# Substitutions in a minibinder against a Lachnospiraceae WYL domain-containing protein

Target sequence: MRTLSIAEQRNSKLHSVAEARKKWEQAKYTQKIIRVKLLCKSSIKAKCEEYLNGEIVEEYEGGEFLYEMNVPENEHFWYGTILAFADQAIVIEPPDLVERICLNCNQTLKQYEEV

Starting binder: SPEDIYEEAVEALRAGMASEMFANFLEIILDLLESGDSSADEIIELVDDFLDENRDFGPAFKRRLRRIFRRYLREDPDELAEIIRRLLEERARQ

Predicted complex (target, then binder):
């Protein structure tokens, strides 16, 4: 028995909060959570506290800080926020995310270059 | 002004739809609003639980979303349903 897609689940109209909660919790259970560590410049400290769902775990003289969060691997809001920080944040961990960001930046650069 | 409040709500909900979990959650909220079988307080509790457990959004954005949902669910749930419906339709046309 395959799991119903979101579209198929929508065709089964919900009538109660209890049914809605059950459906939401089932979808949430499938998320893979990863730990992300960033080295951030002081300029984005307020933005990290506003837009990201983690904690400053260490602060250095000069204002740089380490920021840690546990995020759903394939979600987009946290990832888009990191990309918007540009060179003001460097992903330290995990290695797979570092590779993903590098690939994204290379592909973006190629869009602006002549071949 | 009421127009400013509306535009702020639309902008925040649209921004949150970058999250797939939030977009799916809005579909669930819309179903509840259209059925009419759930009280505002029951839906507010569900929203609070979703945001408490959400790991994609930051705390300030979550506070903004809580304020929007509570205001509309208590004062004008029909307008919230219309906003969500239109945003979901926009998303489907892409």
């Amino acid at each position: 028995m395959r799991t119903l897609s979101i579209a198929e689940q929508r065709n089964s109209k919900l009538h109660s909060v209890a049914e809605a909660r059950k459906k939401w919790e089932q979808a949430k259970y499938t998320q893979k959570i990863i730990r992300v560590k960033l080295l951030c410049k002081s300029s984005i400290k307020a933005k990290c506290e506003e837009y990201l769902n983690g904690e400053i775990v260490e602060e250095y003289e000069g204002g740089e800080f380490l920021y840690e969060m546990n995020v759903p691997e394939n979600e987009h809001f946290w990832y888009g926020t990191i990309l918007a920080f540009a060179d003001q944040a460097i992903v330290i961990e995990p290695p797979d995310l570092v590779e993903r960001i590098c690939l994204n930046c290379n592909q973006t650069l190629k869009q602006y270059e002549e071949v | 002004s009421p127009e400013d409040i509306y535009e702020e709500a639309v902008e925040a909900l649209r921004a949150g739809m970058a999250s797939e979990m939030f977009a799916n959650f809005l579909e669930i909220i819309l179903d509840l609003l259209e059925s009419g079988d759930s009280s505002a307080d029951e839906i507010i509790e569900l929203v609070d639980d979703f945001l408490d457990e959400n790991r994609d959004f930051g705390p300030a954005f979550k506070r903004r979303l809580r304020r929007i949902f509570r205001r509309y669910l208590r004062e004008d749930p029909d307008e919230l349903a219309e906003i969500i419906r239109r945003l979901l339709e926009e998303r489907a046309r892409q």

All structures and binding effects here were predicted from modelled interfaces, and none was measured.

## Design 1: N24F, R55E, A60F

In the starting binder, N24 had no stable contact, loop residue R55 grazed target N53 and N70–P72, and A60 packed against target E50, sharing a backbone hydrogen bond with it. With N24F, R55E and A60F, the design was predicted to bind far more tightly, and it became the parent sequence.

F24 lay against target R10, K23 and A27, F60 additionally reached target Y51, and E55 stayed peripheral. The rings plausibly buried more surface, though no substitution was tested alone.

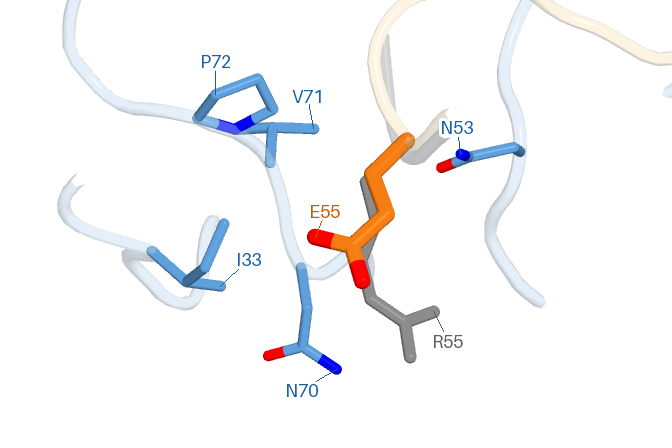
R55E near target I33, N53, N70, V71 and P72, with the old side chain gray, the new one orange and target residues blue. Each close-up shows one of several predicted models, with close polar atoms joined by dashes; the text counts only contacts that most of the models share.

## Design 2: E20N, F60A

Binder E20 made a backbone hydrogen bond to target E75, and F60 covered target E50 and Y51. In the E20N/F60A variant, the predicted interaction was weakened, so the parent sequence stayed.

N20 kept the backbone bond and added a hydrogen bond to target H76. A60 lost both the Y51 contact and the backbone bond to E50, which may have outweighed that gain.

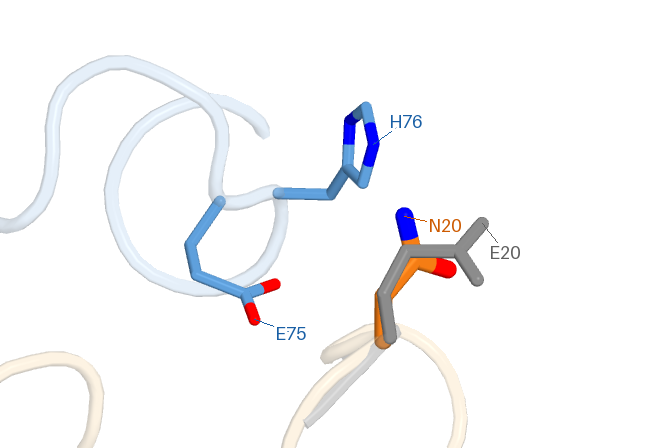
E20N with target E75 and H76.

## Design 3: M21K, G58Y

Binder M21 rested on target A27, K28 and Q31, with a backbone hydrogen bond to E75. Loop residue G58 only skimmed target E50–N53. Per the model, M21K with G58Y probably impaired recognition severely, and the pair was dropped.

K21 shifted to target W24 and Y29, and neither it nor binder E20 retained a backbone bond to E75. Y58 reached target Y51 and F77. A positive charge near target K28 may have been unfavorable, as may replacing a flexible loop glycine.

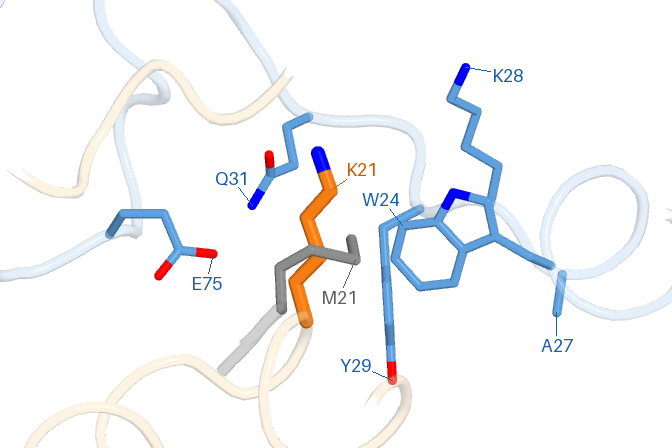
M21K with target W24, A27, K28, Y29, Q31 and E75.

## Design 4: I28L, D37E

Binder I28, in helix 2, sat against target L14, A20, K23 and W24, while loop residue D37 brushed target H15. The I28L/D37E variant was expected to bind more strongly than the parent sequence, and it took over that role.

L28 kept the same partners, and the longer E37 packed against H15. The gain could reflect that extra reach, or leucine's better fit to a helix and this largely nonpolar patch.

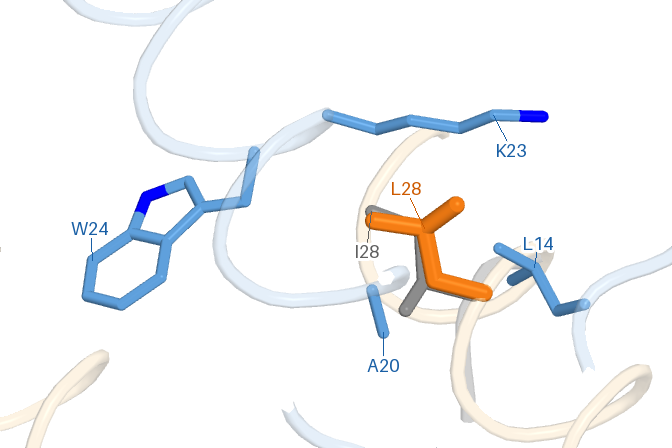
I28L with target L14, A20, K23 and W24.

## Design 5: F24Y, L28M, E45D

Binder F24 touched target K23 and A27, L28 occupied the patch around target A20, and E45 grazed target R21. Combining F24Y, L28M and E45D gave a looser predicted binder, which was not kept.

Y24 left K23 for target I6, Q9 and R10, hydrogen bonding to Q9 while still touching A27. M28 kept leucine's partners, and D45 had no lasting contact. Binder E37 lost target H15 and binder L32 lost target A20, so the new contacts may have come at the expense of nearby packing.

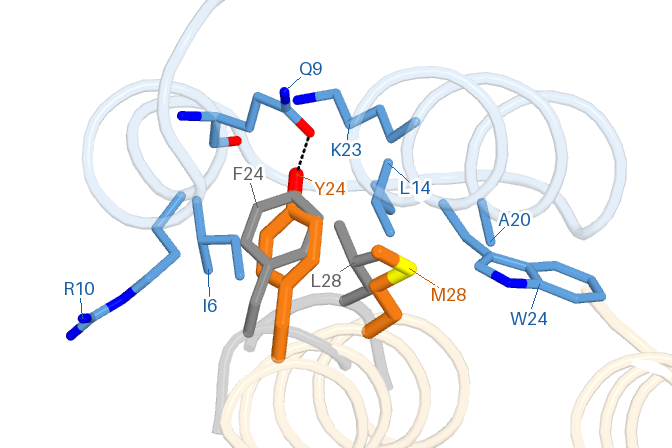
F24Y and L28M with target I6, Q9, R10, L14, A20, K23 and W24.

## Design 6: A18M, E20N

Binder A18 lay at the edge of target E75–F77, and E20 bonded to E75 through the backbone. With A18M and E20N, the modelled interaction was weakened, and the parent sequence was retained.

M18 found no real packing, and N20 kept the backbone bond. Binder N54 lost its bond to target N53, and binder P59 left target E50. E20N was also in design 2, making it a suspect, although its own contacts did not explain a penalty.

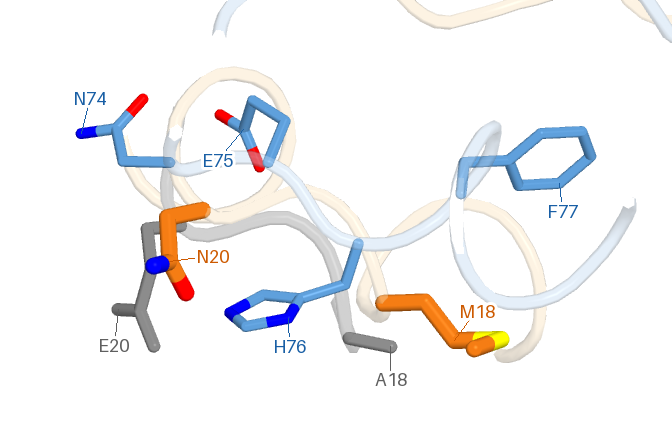
E20N and A18M with target N74, E75, H76 and F77.

## Design 7: L28I, D49E, F57L

Binder L28 contacted target L14, A20, K23 and W24. D49 formed a salt bridge with target R21 and touched W24, and F57 leaned on target F77. Per the model, L28I, D49E and F57L together probably impaired recognition, and they were discarded.

E49 and L57 kept their predecessors' partners, but I28 missed K23, and binder L32 lost target V17. This fitted a preference for leucine at 28, though losing the aromatic pairing with F77 could also have mattered.

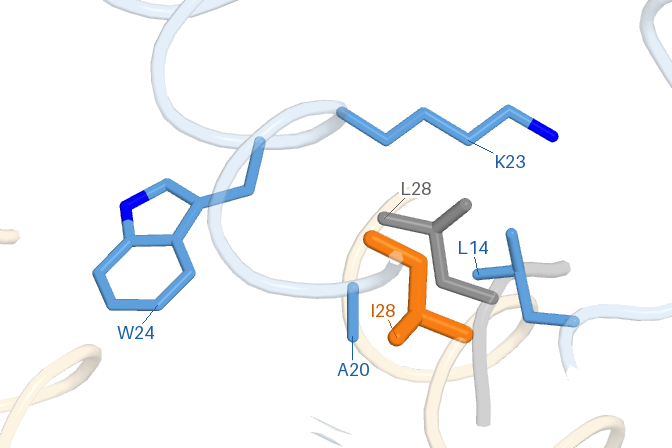
L28I with target L14, A20, K23 and W24.

## Design 8: S35A, D41E

Binder S35 made only glancing contact with target L14 and H15, and D41 had no regular partner. For the S35A/D41E variant, expected binding was on par with the parent sequence, which remained in place.

A35 stayed marginal and E41 stayed clear of the target. These mild changes were probably too peripheral to matter.

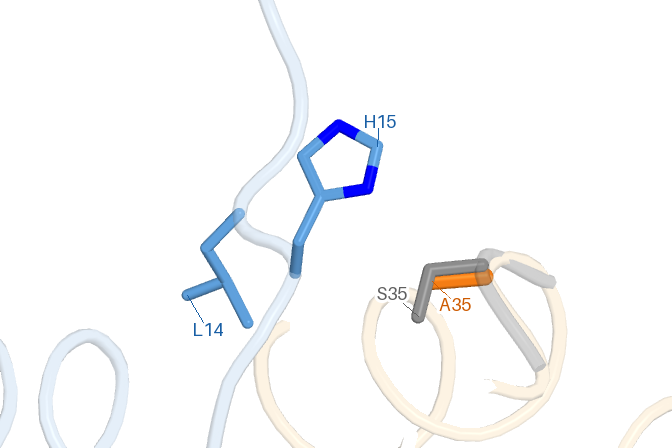
S35A with target L14 and H15.

## Design 9: D49L, F50Y

In binder helix 3, D49 paired with target R21, and both D49 and F50 packed against target W24. The D49L/F50Y design was predicted to bind more loosely than the parent sequence and was set aside.

L49 touched R21 and W24 without a salt bridge, and Y50 stayed on W24. Binder L46 lost W24, and binder E53 lost its salt bridge to target K28. The polar pairings may have gone uncompensated, or the added hydroxyl may have disturbed packing.

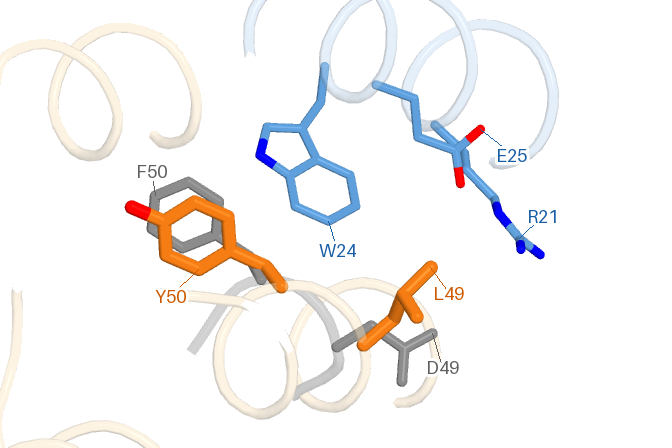
D49L and F50Y with target R21, W24 and E25.

## Design 10: E53Y, F60H

Binder E53 touched target W24 and formed a salt bridge with K28, but lay near the like-charged E25. F60 covered target E50 and Y51. In the E53Y/F60H variant, the predicted interaction was preserved, and the parent sequence was left unchanged.

Y53 kept W24 and made a backbone hydrogen bond with K28, so relief from repulsion may have offset the lost salt bridge. H60 reproduced phenylalanine's contacts, suggesting that another flat ring could serve there.

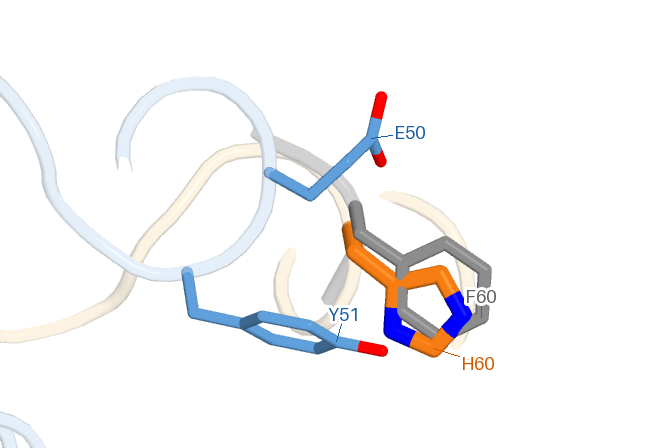
F60H with target E50 and Y51.

## Design 11: M21W, D56W

Binder M21 contacted target A27, K28, Q31 and E75. Loop residue D56 touched target P72, E75 and F77 and hydrogen bonded to the backbone of F77 and W78. Per the model, M21W with D56W probably impaired recognition greatly, and neither was kept.

W56 retained the packing but not the hydrogen bonds, for which a small carboxylate is well suited. W21 lost Q31 and E75 and moved onto target W24 and Y29. Binder L46 and D49 came off W24, suggesting crowding.

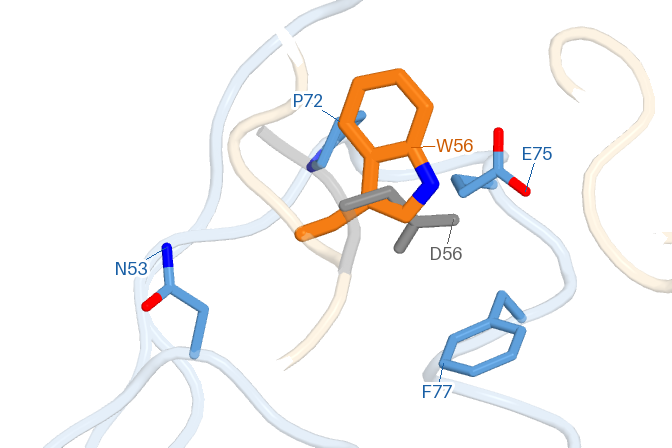
D56W with target N53, P72, E75 and F77, with the old binder overlaid on the new pose.

## Design 12: A15R, A18G, D49Y

Binder A15 and A18 both grazed target F77, with A18 also near E75 and H76, while D49 paired with target R21. With A15R, A18G and D49Y, binding was expected to roughly match the parent sequence, which was retained.

R15 packed against F77, and G18 only skimmed H76. Y49 spread over target R21, W24 and E25, hydrogen bonding to E25. The added contacts may have balanced the loss of the salt bridges to target R21 and K28.

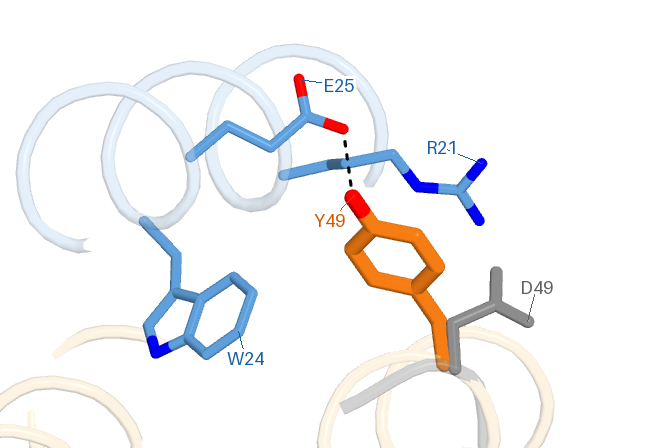
D49Y with target R21, W24 and E25.

## Design 13: A18F, L28W, I43A

Binder A18 bordered target E75–F77, L28 filled the patch around target A20, and I43 brushed target V17. The A18F/L28W/I43A design was a far looser predicted binder and was dropped.

F18 reached target H76, and A43 had no stable contact. W28 kept target K23 and W24 but lost L14 and A20, while binder F24 came off K23 and A27. Tryptophan was probably too bulky here, though shortening I43 may also have loosened the binder's own packing.

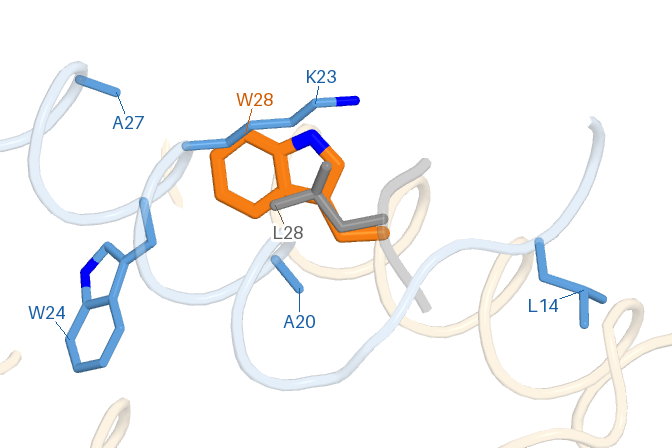
L28W with target L14, A20, K23, W24 and A27.

## Design 14: S19R, L28M, E42I

Binder S19 hydrogen bonded to target E75, L28 sat on the patch around target A20, and E42 grazed target V17. With S19R, L28M and E42I, the predicted interaction was greatly weakened, so the parent sequence stood.

The model could not place this binder reliably, leaving no contacts to interpret. Methionine had fitted at 28 in design 5, which cast suspicion on the other substitutions, perhaps on arginine replacing a compact hydrogen-bonding serine.

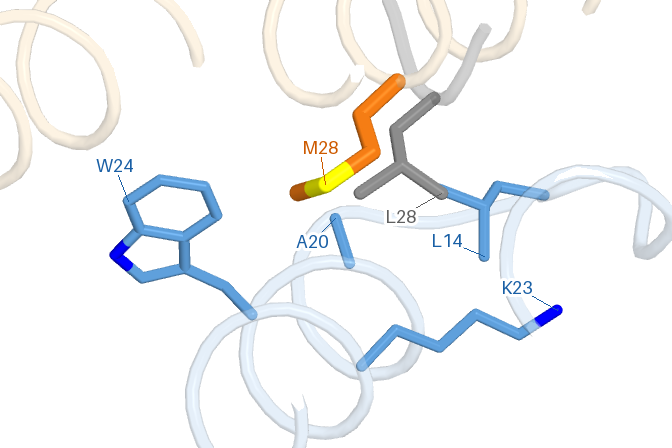
L28M with target L14, A20, K23 and W24.

## Design 15: F24A, F57Y, K62Y

Binder F24 packed against target K23 and A27, F57 against target F77, and K62 lay just beside target N53. Per the model, F24A, F57Y and K62Y together probably impaired recognition sharply, and none was carried forward.

Neither A24 nor Y62 held a contact. Y57 stayed on F77, but binder F61 lost it, and binder E37 lost target H15. Removing the ring at 24 was a plausible cause, consistent with design 1, though not an isolated one.

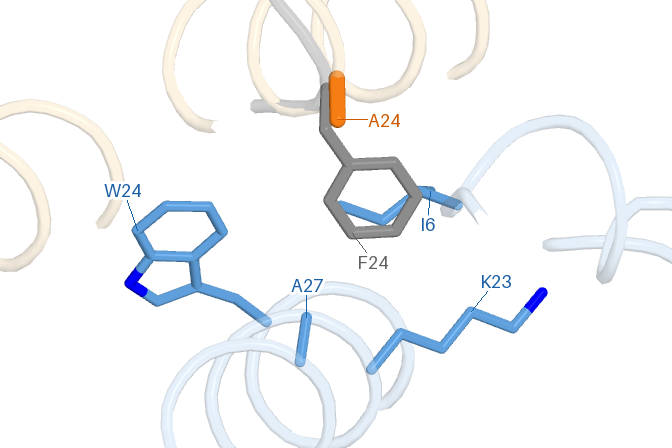
F24A with target I6, K23, W24 and A27.

## Design 16: F24W, L32V, D49Q

Binder F24 touched target K23 and A27, L32 spanned target L14, S16, V17 and A20, and D49 paired with target R21. For the F24W/L32V/D49Q variant, expected binding was much weaker than the parent sequence's, and it was not adopted.

The new tryptophan added contact with target W24, which binder L46 and Q49 no longer touched. The shorter V32 lost L14 and A20, and Q49 replaced the salt bridge with hydrogen bonds to target R21 and E25. Crowding at one site and underfilling at another may both have contributed.

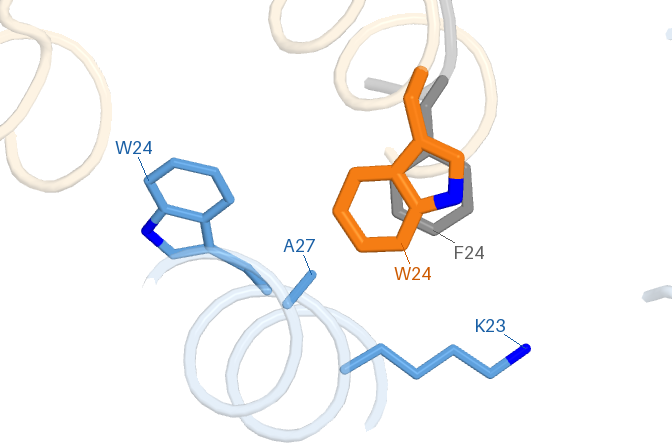
F24W with target K23, W24 and A27.

## Overall best design

Design 4 was the best, carrying N24F, I28L, D37E, R55E and A60F. It was predicted to bind far better than the starting binder, with a confidently modelled interface.

Final sequence: SPEDIYEEAVEALRAGMASEMFAFFLELILDLLESGESSADEIIELVDDFLDENEDFGPFFKRRLRRIFRRYLREDPDELAEIIRRLLEERARQ

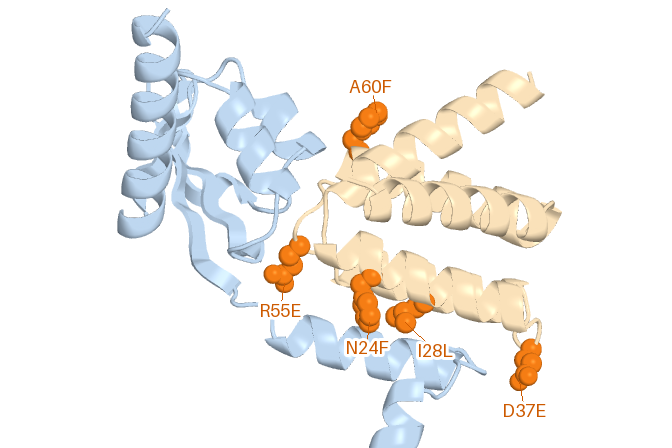
The final complex, with the target pale blue, the binder pale orange and side chains that differ from the start as orange spheres.

## What the predictions favor

Because substitutions came in groups, these preferences are inferences. Along the target surface from L14 to Q31, the predictions favor well-fitted nonpolar side chains: binder M21, F24, L28 and L32, with L46 and F50 against target W24. Binder E37 extends this face to target H15. Acids at binder 49 and 53 complement target R21 and K28, although tyrosine was tolerated at each in separate designs.

Around target E75–W78, they favor compact hydrogen-bonding residues at binder 19 and 56, retention of E20, and phenylalanines at 57 and 61 against target F77. Binder 60 appears to suit a ring, phenylalanine or histidine, over target E50 and Y51.

The changes to avoid are those found in the weakest predicted binders, especially tryptophan at binder 21, 24, 28 or 56, a positive charge at 19 or 21, and smaller side chains at 24 or 32. Extra contacts often failed to help when established packing or hydrogen bonds were lost.